# Interface substitutions in a nanobody designed against CK498_10215

The starting design is a 120-residue nanobody (VHH) modelled against a strand, a helix and nearby loops of UPF0125 protein CK498_10215 from Pseudomonadota. Every structure and effect described here is computed by a model that predicts and rates the interface, and none is measured.

Target sequence, possibly one domain of the protein: MSDMIEVEVAFALPERQRLVALAVPPGTSARQAVLQAGLAQAFPEQGEAFFREAPLGIFGTPLKRDDQPLSEGDRVEVYRPLQIDPKQARKRRAEQGKARYR

Starting design: QLQLVESGGGLVQPGGSLRLSCEASGFTFSSYNDAWYRQAPGKQRELVAFIANMGFEYYADSVKGRFTISRDNAKNTVYLQMNSLRPEDTAIYYCAKRANDDEGRLINYWGKGTPVTVSS

The predicted pose of the binder on its target:
Amino acid sequence: MSDMIEVEVAFALPERQRLVALAVPPGTSARQAVLQAGLAQAFPEQGEAFFREAPLGIFGTPLKRDDQPLSEGDRVEVYRPLQIDPKQARKRRAEQGKARYR
Amino acid sequence: QLQLVESGGGLVQPGGSLRLSCEASGFTFSSYNDAWYRQAPGKQRELVAFIANMGFEYYADSVKGRFTISRDNAKNTVYLQMNSLRPEDTAIYYCAKRANDDEGRLINYWGKGTPVTVSS
């Protein structure tokens, strides 16, 4: 069977993670693989729109283009938005402000 | 238990058309991927067409522009419309469904196959 490639799709929350194995045709993109993985059903609170639009990476490297074709053995990682509490956001801005005075 | 039954195969002249159906029974998924494969005598089974649960389609180069995969989720049925048939399309055609278990591992389901013969 030489016409499919095997890839994985990963998504994690602090309390729960899922790794899904897929067999997909050659030329399948990272986004197409994510949508095939059934993550919206496994994480219904995220919603389907989240998985259509969330940033992706492969082996910890963010992708520049969602339509990049996958290779055999790739693992696509779905990133979730960073949740910054107001205290940490204020601290981060102060640090950035100091850098600007240089 | 998921069972897949193909139908619509037969003998057809070159240039003719057939529509294959793959009806699923016993268990239904709302999020599985579907494929058609074919196997000619003495050859390896090859992927012909694929349709993802979210709708994207793939076709082998040898059938692109002549074959169309489609799905009717209300009928639990996947179709392969085969137009402009050629003798080299002669094969047993199998439908396949792909799902994942609770641990995310791939599970494959196969039909029994339906023969297609294209000859003058």

Numbering is sequential along each chain and follows no antibody scheme.

CDR3 lies along the target strand. Binder G104 and N100 hydrogen-bond to the backbone of target A21, the backbones of binder D101 and D102 bond to target R18, and binder L106 rests on target A23. Binder L47, F50 and Y58 together cover target loop residues M4, P25 and P26, while framework W110 meets target M1. Binder A52, M54 and F56 face the target helix at Q32, L35 and Q36. In CDR1, S31 and N33 hydrogen-bond to target Q41 and Q36, respectively.

Each design is built on and compared with the best so far, called the working design.

## 1. N33H/Y58I

Binder N33 hydrogen-bonds to target Q36, and binder Y58 lies against target P25 and P26. With N33H/Y58I in place, the binder is predicted to underperform the starting design by a wide margin. No reliable pose emerges. Aromatic rings stack well on proline, so losing the tyrosine may matter, but the two effects cannot be separated.

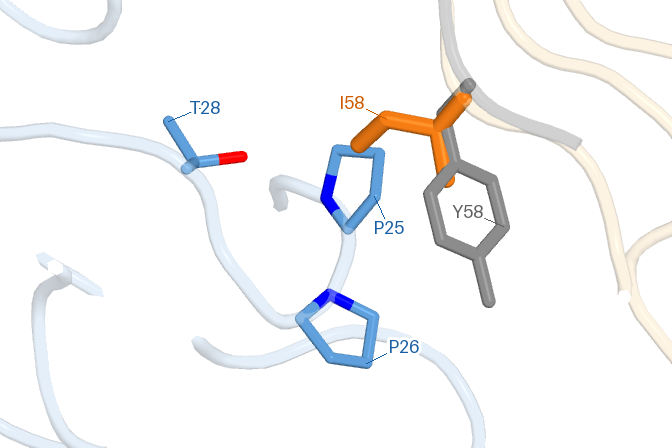
Y58I laid onto the earlier pose, with the old side chain gray, the new one orange, and target P25, P26 and T28 blue. These views use one predicted model apiece and draw its polar contacts as dashes; only those that persist from model to model count as bonds in the text.

## 2. N100W

Binder N100 contacts target V20 and bonds to the backbone of target A21. N100W is of interest because it severely impairs predicted binding. The model cannot place this variant with confidence. Tryptophan probably cannot reproduce the bond that the compact amide makes to the strand.

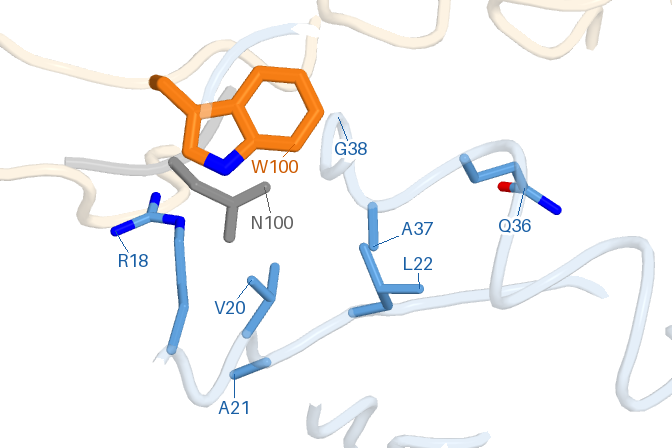
N100W laid onto the earlier pose, near target V20, A21, L22 and Q36.

## 3. N53S

In CDR2, N53 only grazes target L35 and Q36. The binder with N53S is a stronger predicted hit than the starting design and becomes the working design. Serine itself just brushes target Q36, while binder L106 gains contact with target A21. A smaller residue may fit more easily beside the helix, though the contacts do not clearly explain the gain.

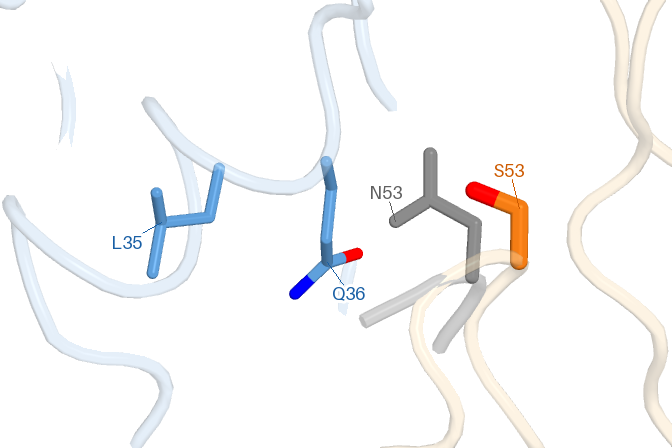
N53S beside target L35 and Q36.

## 4. F56L

The ring of F56, in CDR2, rests on target Q32. Evaluating F56L suggests much poorer predicted binding. The binding mode becomes uncertain. Since leucine is also hydrophobic, the broad, flat face of the ring may be what suits this part of the helix.

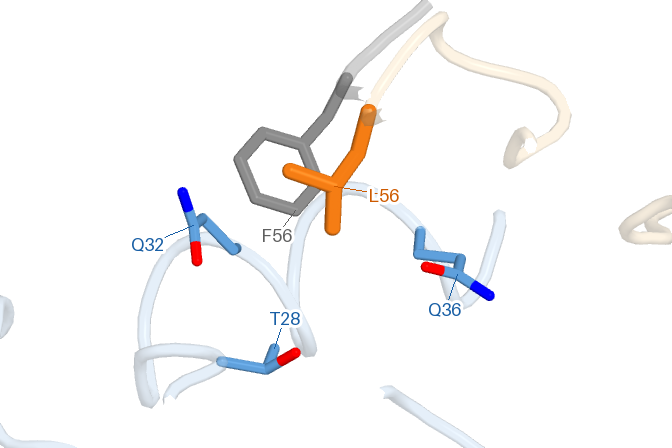
F56L with target T28, Q32 and Q36.

## 5. M54V/E57T

In CDR2, M54 leans on target L35, whereas E57 has no consistent partner. If we introduce M54V/E57T, the model shows tighter binding, and both substitutions are carried forward.

V54 contacts target L35 and Q36 and bonds to the latter through its backbone, while T57 remains unengaged. New hydrogen bonds also link binder S31 and Y32 to target Q36, and binder N33 to the backbone of target A23. The shorter valine plausibly lets CDR1 and CDR2 settle closer, although neither substitution is tested alone.

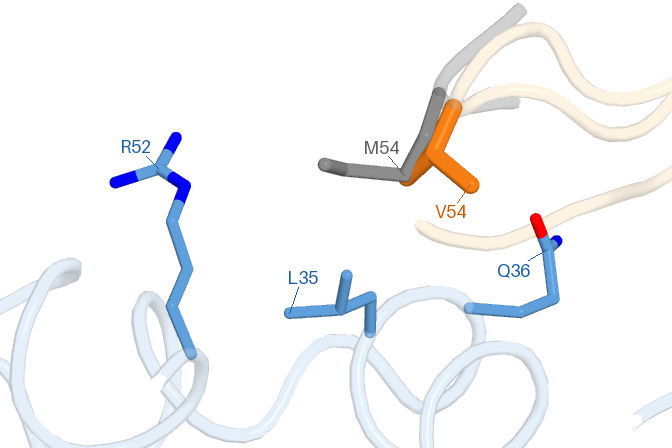
M54V with target L35, Q36 and R52.

## 6. L106Q

In CDR3, L106 now sits on target A21 and L22. Swap in L106Q and the nanobody ends up a weaker predicted binder. Glutamine forms a hydrogen bond to target E6 but gives up the packing. That polar contact apparently does not repay the loss of nonpolar cover on the strand.

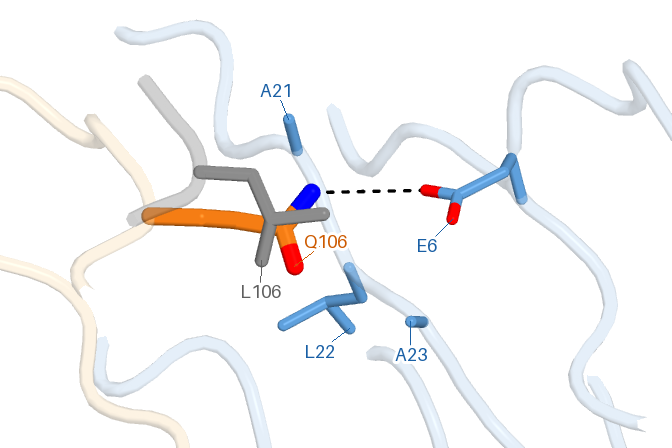
L106Q with target E6, A21, L22 and A23.

## 7. N100F

Binder N100 still touches target V20 and bonds to the backbone of target A21. With N100F in place, the binder is expected to fall far short of the working design. No dependable pose is found. The phenyl ring adds bulk and cannot replace the hydrogen bond, and either could be responsible.

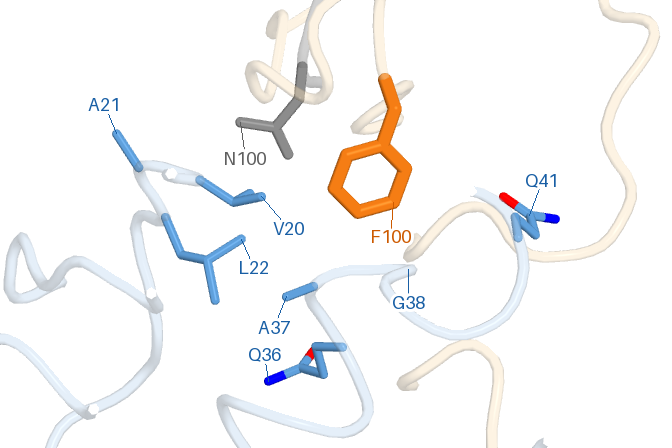
N100F near target V20, A21, L22 and Q36.

## 8. N100V

Valine replaces the same asparagine beside target V20 and A21. N100V merits attention because it sharply reduces predicted binding. The pose is again unresolved. Valine is close to asparagine in size, so the missing amide explains the results at this position better than bulk alone does.

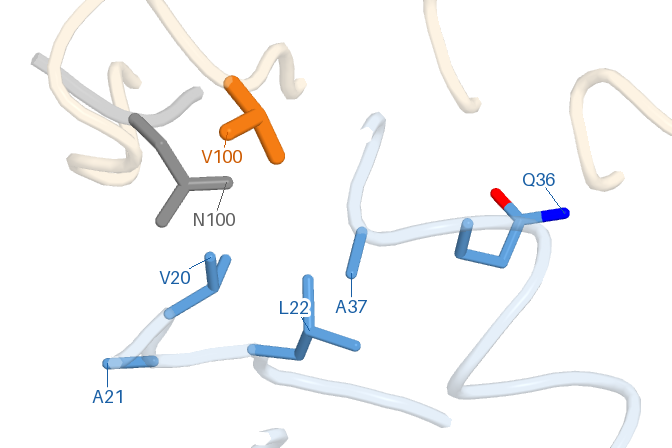
N100V with target V20, A21, L22, Q36 and A37.

## 9. S31D/N33D

In CDR1, S31 and N33 bond to the target backbone at Q36 and A23, respectively. The binder with S31D/N33D is a weaker predicted hit than the working design.

D31 merely skims target Q41, as D33 does target Q36. Binder Y32 and S53 lose their hydrogen bonds to target Q36, although binder F56 gains contact with target L35. Charged aspartate cannot donate a side-chain hydrogen bond, which may unsettle this polar network.

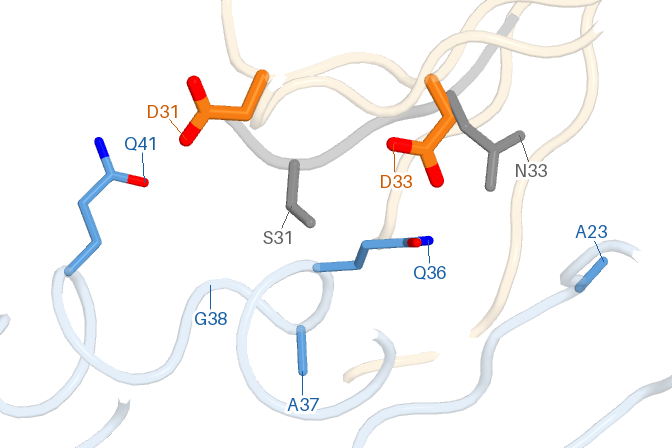
S31D/N33D near target A23, Q36 and Q41.

## 10. S53N/L106V

Binder S53 bonds to target Q36 through both backbone and side chain, and binder L106 covers target A21 and L22. Modelling S53N/L106V suggests far poorer binding. The complex has no well-defined arrangement. Restoring asparagine undoes an earlier gain, and valine may be too short to cover the strand, so both could contribute.

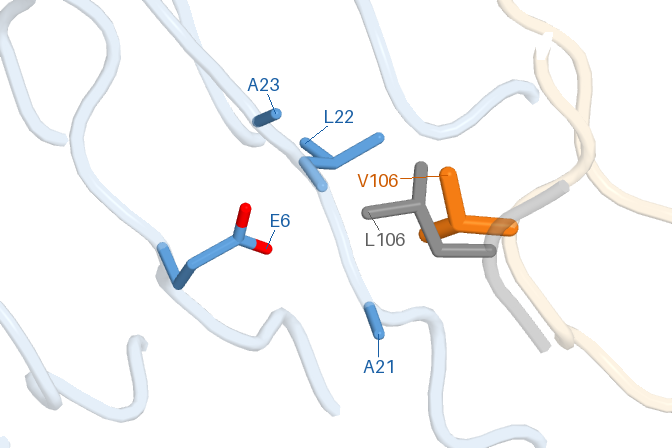
L106V with target E6, A21, L22 and A23.

## 11. G104H

In CDR3, G104 pairs backbone to backbone with target A21. If we introduce G104H, we see much looser binding in the prediction.

Histidine lies against target R18, and the pairing is gone. Binder S31, N100 and D102 lose contacts with target Q36, V20 and R18, respectively. A new bond from binder Y37 to target D3 and packing of binder L106 on target E6 do not compensate. Glycine probably permits a loop shape or close approach that a side chain prevents.

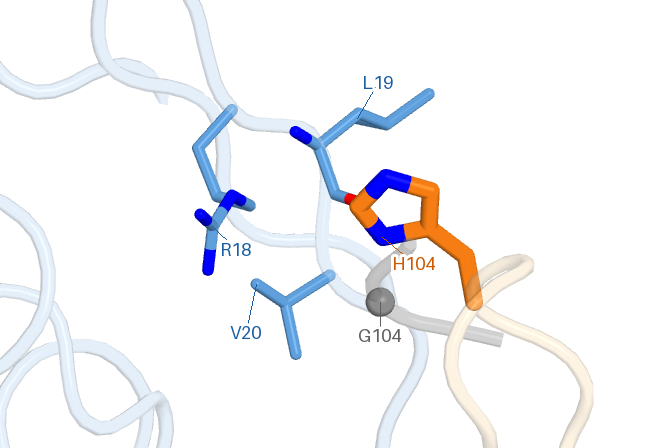
G104H with target R18, L19 and V20.

## 12. A52L/G104E

Binder A52 lightly touches target Q36, while binder G104 holds the backbone of target A21. Swap in A52L/G104E and the modelled binder ends up far weaker. Its placement is too uncertain to assign contacts. Losing the glycine is a likely cause, given design 11, but leucine could also crowd the helix.

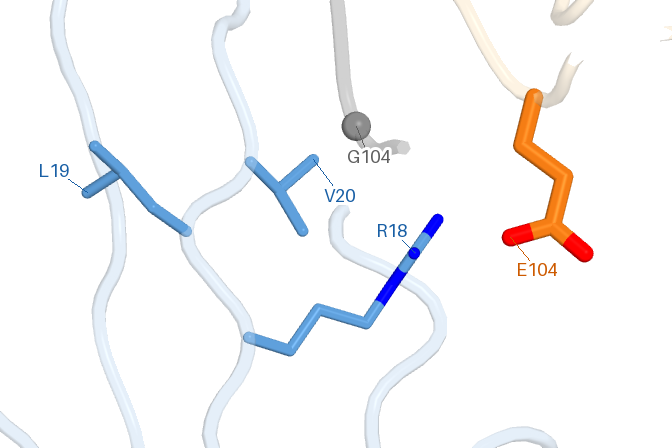
G104E laid onto the earlier pose, beside target R18, L19 and V20.

## 13. F50T/V54F

In CDR2, F50 covers target M4 and P25, and V54 fits against target L35 and Q36. With F50T/V54F in place, the binder is computed to underperform the working design greatly. No convincing pose results. Threonine may leave a hydrophobic patch uncovered, and phenylalanine may be too large beside the helix, but neither effect is isolated.

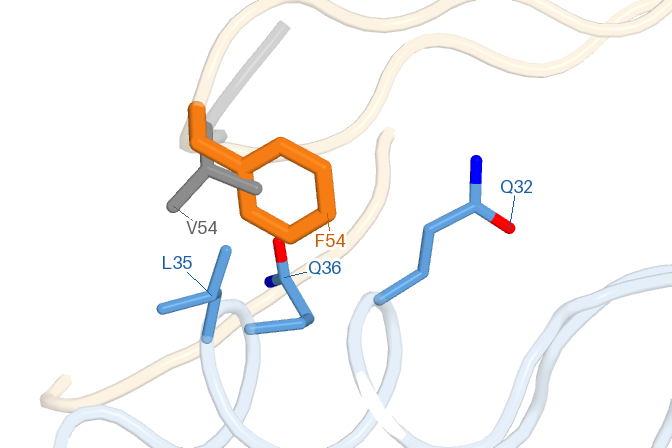
V54F laid onto the earlier pose, beside target Q32, L35 and Q36.

## 14. S31T/N100F

Binder S31 and N100 bond to the target backbone at Q36 and A21, respectively. S31T/N100F is worth noting because it greatly impairs predicted binding. The model settles on no trustworthy pose. N100F alone already causes a large loss, so little can be inferred about the threonine.

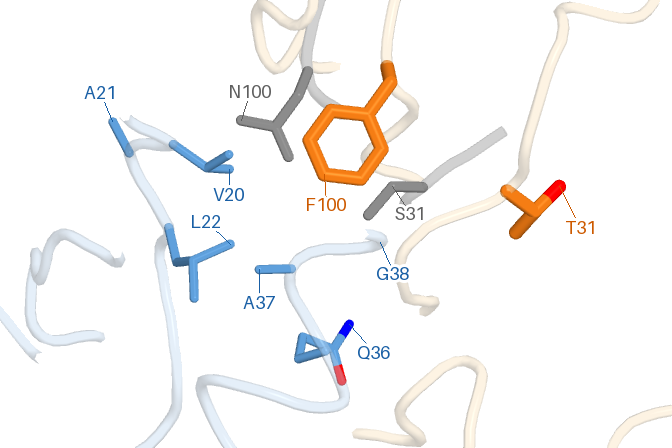
S31T/N100F near target V20, A21 and Q36.

## 15. R98F

In CDR3, R98 lies against target A23. The binder with R98F is a stronger predicted hit than the working design and replaces it.

F98 keeps that contact and also reaches target M4, while binder F56 extends over target L35 and Q36. Binder S31, Y32 and N33 lose the hydrogen bonds gained in design 5. An uncharged ring probably suits the methionine and alanine better than arginine does, with the added packing outweighing those bonds.

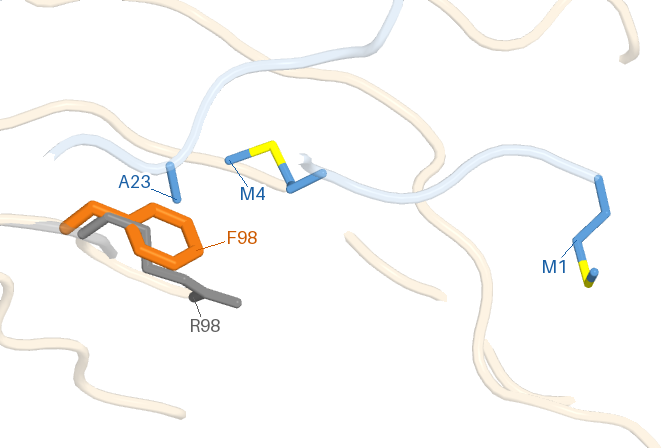
R98F with target M1, M4 and A23.

## 16. L106P

Binder L106 now spans target E6, A21, L22 and A23. Evaluating L106P suggests poorer predicted binding. Proline retains only target A21, and binder F98 loses contact with target A23. Reduced cover of the strand is the likely cost, as with glutamine, and proline may also distort the loop.

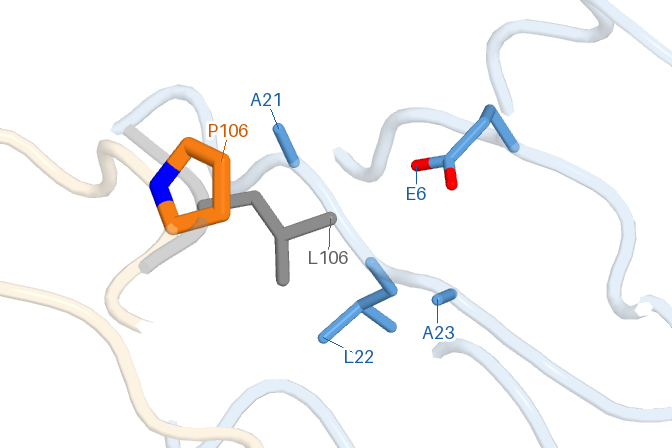
L106P with target E6, A21, L22 and A23.

## 17. D101E/G104I

Binder D101 now makes only marginal contact with target R18, while binder G104 still pairs with target A21. If we introduce D101E/G104I, the expected result is much looser binding.

E101 finds no lasting partner, and I104 only brushes target L19 and A21, without the backbone pairing. Binder D102 loses its bond to target R18, and binder F98 its contact with target A23. The resemblance to design 11 points to the lost glycine, though D101E may contribute.

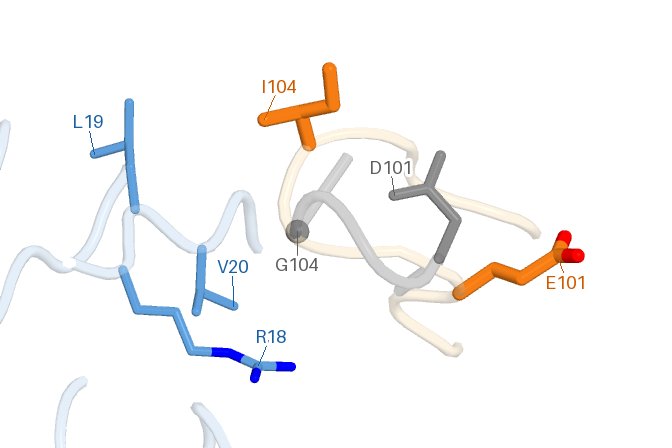
D101E/G104I with target R18, L19 and V20.

## The final design and the target's preferences

Design 15 is the best overall, carrying N53S/M54V/E57T/R98F. It is predicted to bind far better than the starting design, and its interface is modelled with confidence.

Final sequence: QLQLVESGGGLVQPGGSLRLSCEASGFTFSSYNDAWYRQAPGKQRELVAFIASVGFTYYADSVKGRFTISRDNAKNTVYLQMNSLRPEDTAIYYCAKFANDDEGRLINYWGKGTPVTVSS

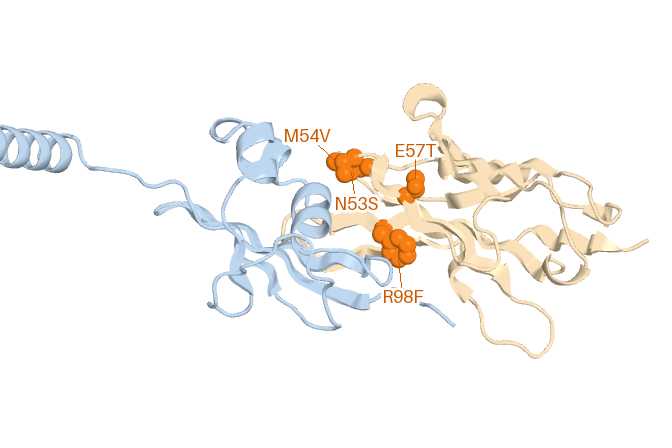
The final complex, with the target pale blue, the binder pale orange, and side chains that differ from the start as orange spheres.

Along the target strand, the predictions favor a CDR3 that hydrogen-bonds to the backbone of target A21, using asparagine at binder position 100 and glycine at 104. The backbone of binder D102 holds target R18, and leucine at binder position 106 covers the strand better than glutamine or proline.

Over target M4, A23, P25 and P26, they favor hydrophobic, mostly aromatic side chains, supplied by binder L47, F50, Y58 and F98, although only F98 is supported by a single substitution. Against the target helix, they favor a ring at binder position 56 and compact neighbours: serine at 53 and, less certainly, alanine at 52 and valine at 54.

The binder changes to avoid, on these predictions, are hydrophobic replacements for N100, a side chain at 104, loss of the ring at 56, glutamine or proline at 106, and paired aspartates at 31 and 33. The CDR1 hydrogen bonds can apparently be traded for better packing, whereas those to the backbone of target A21 are best preserved.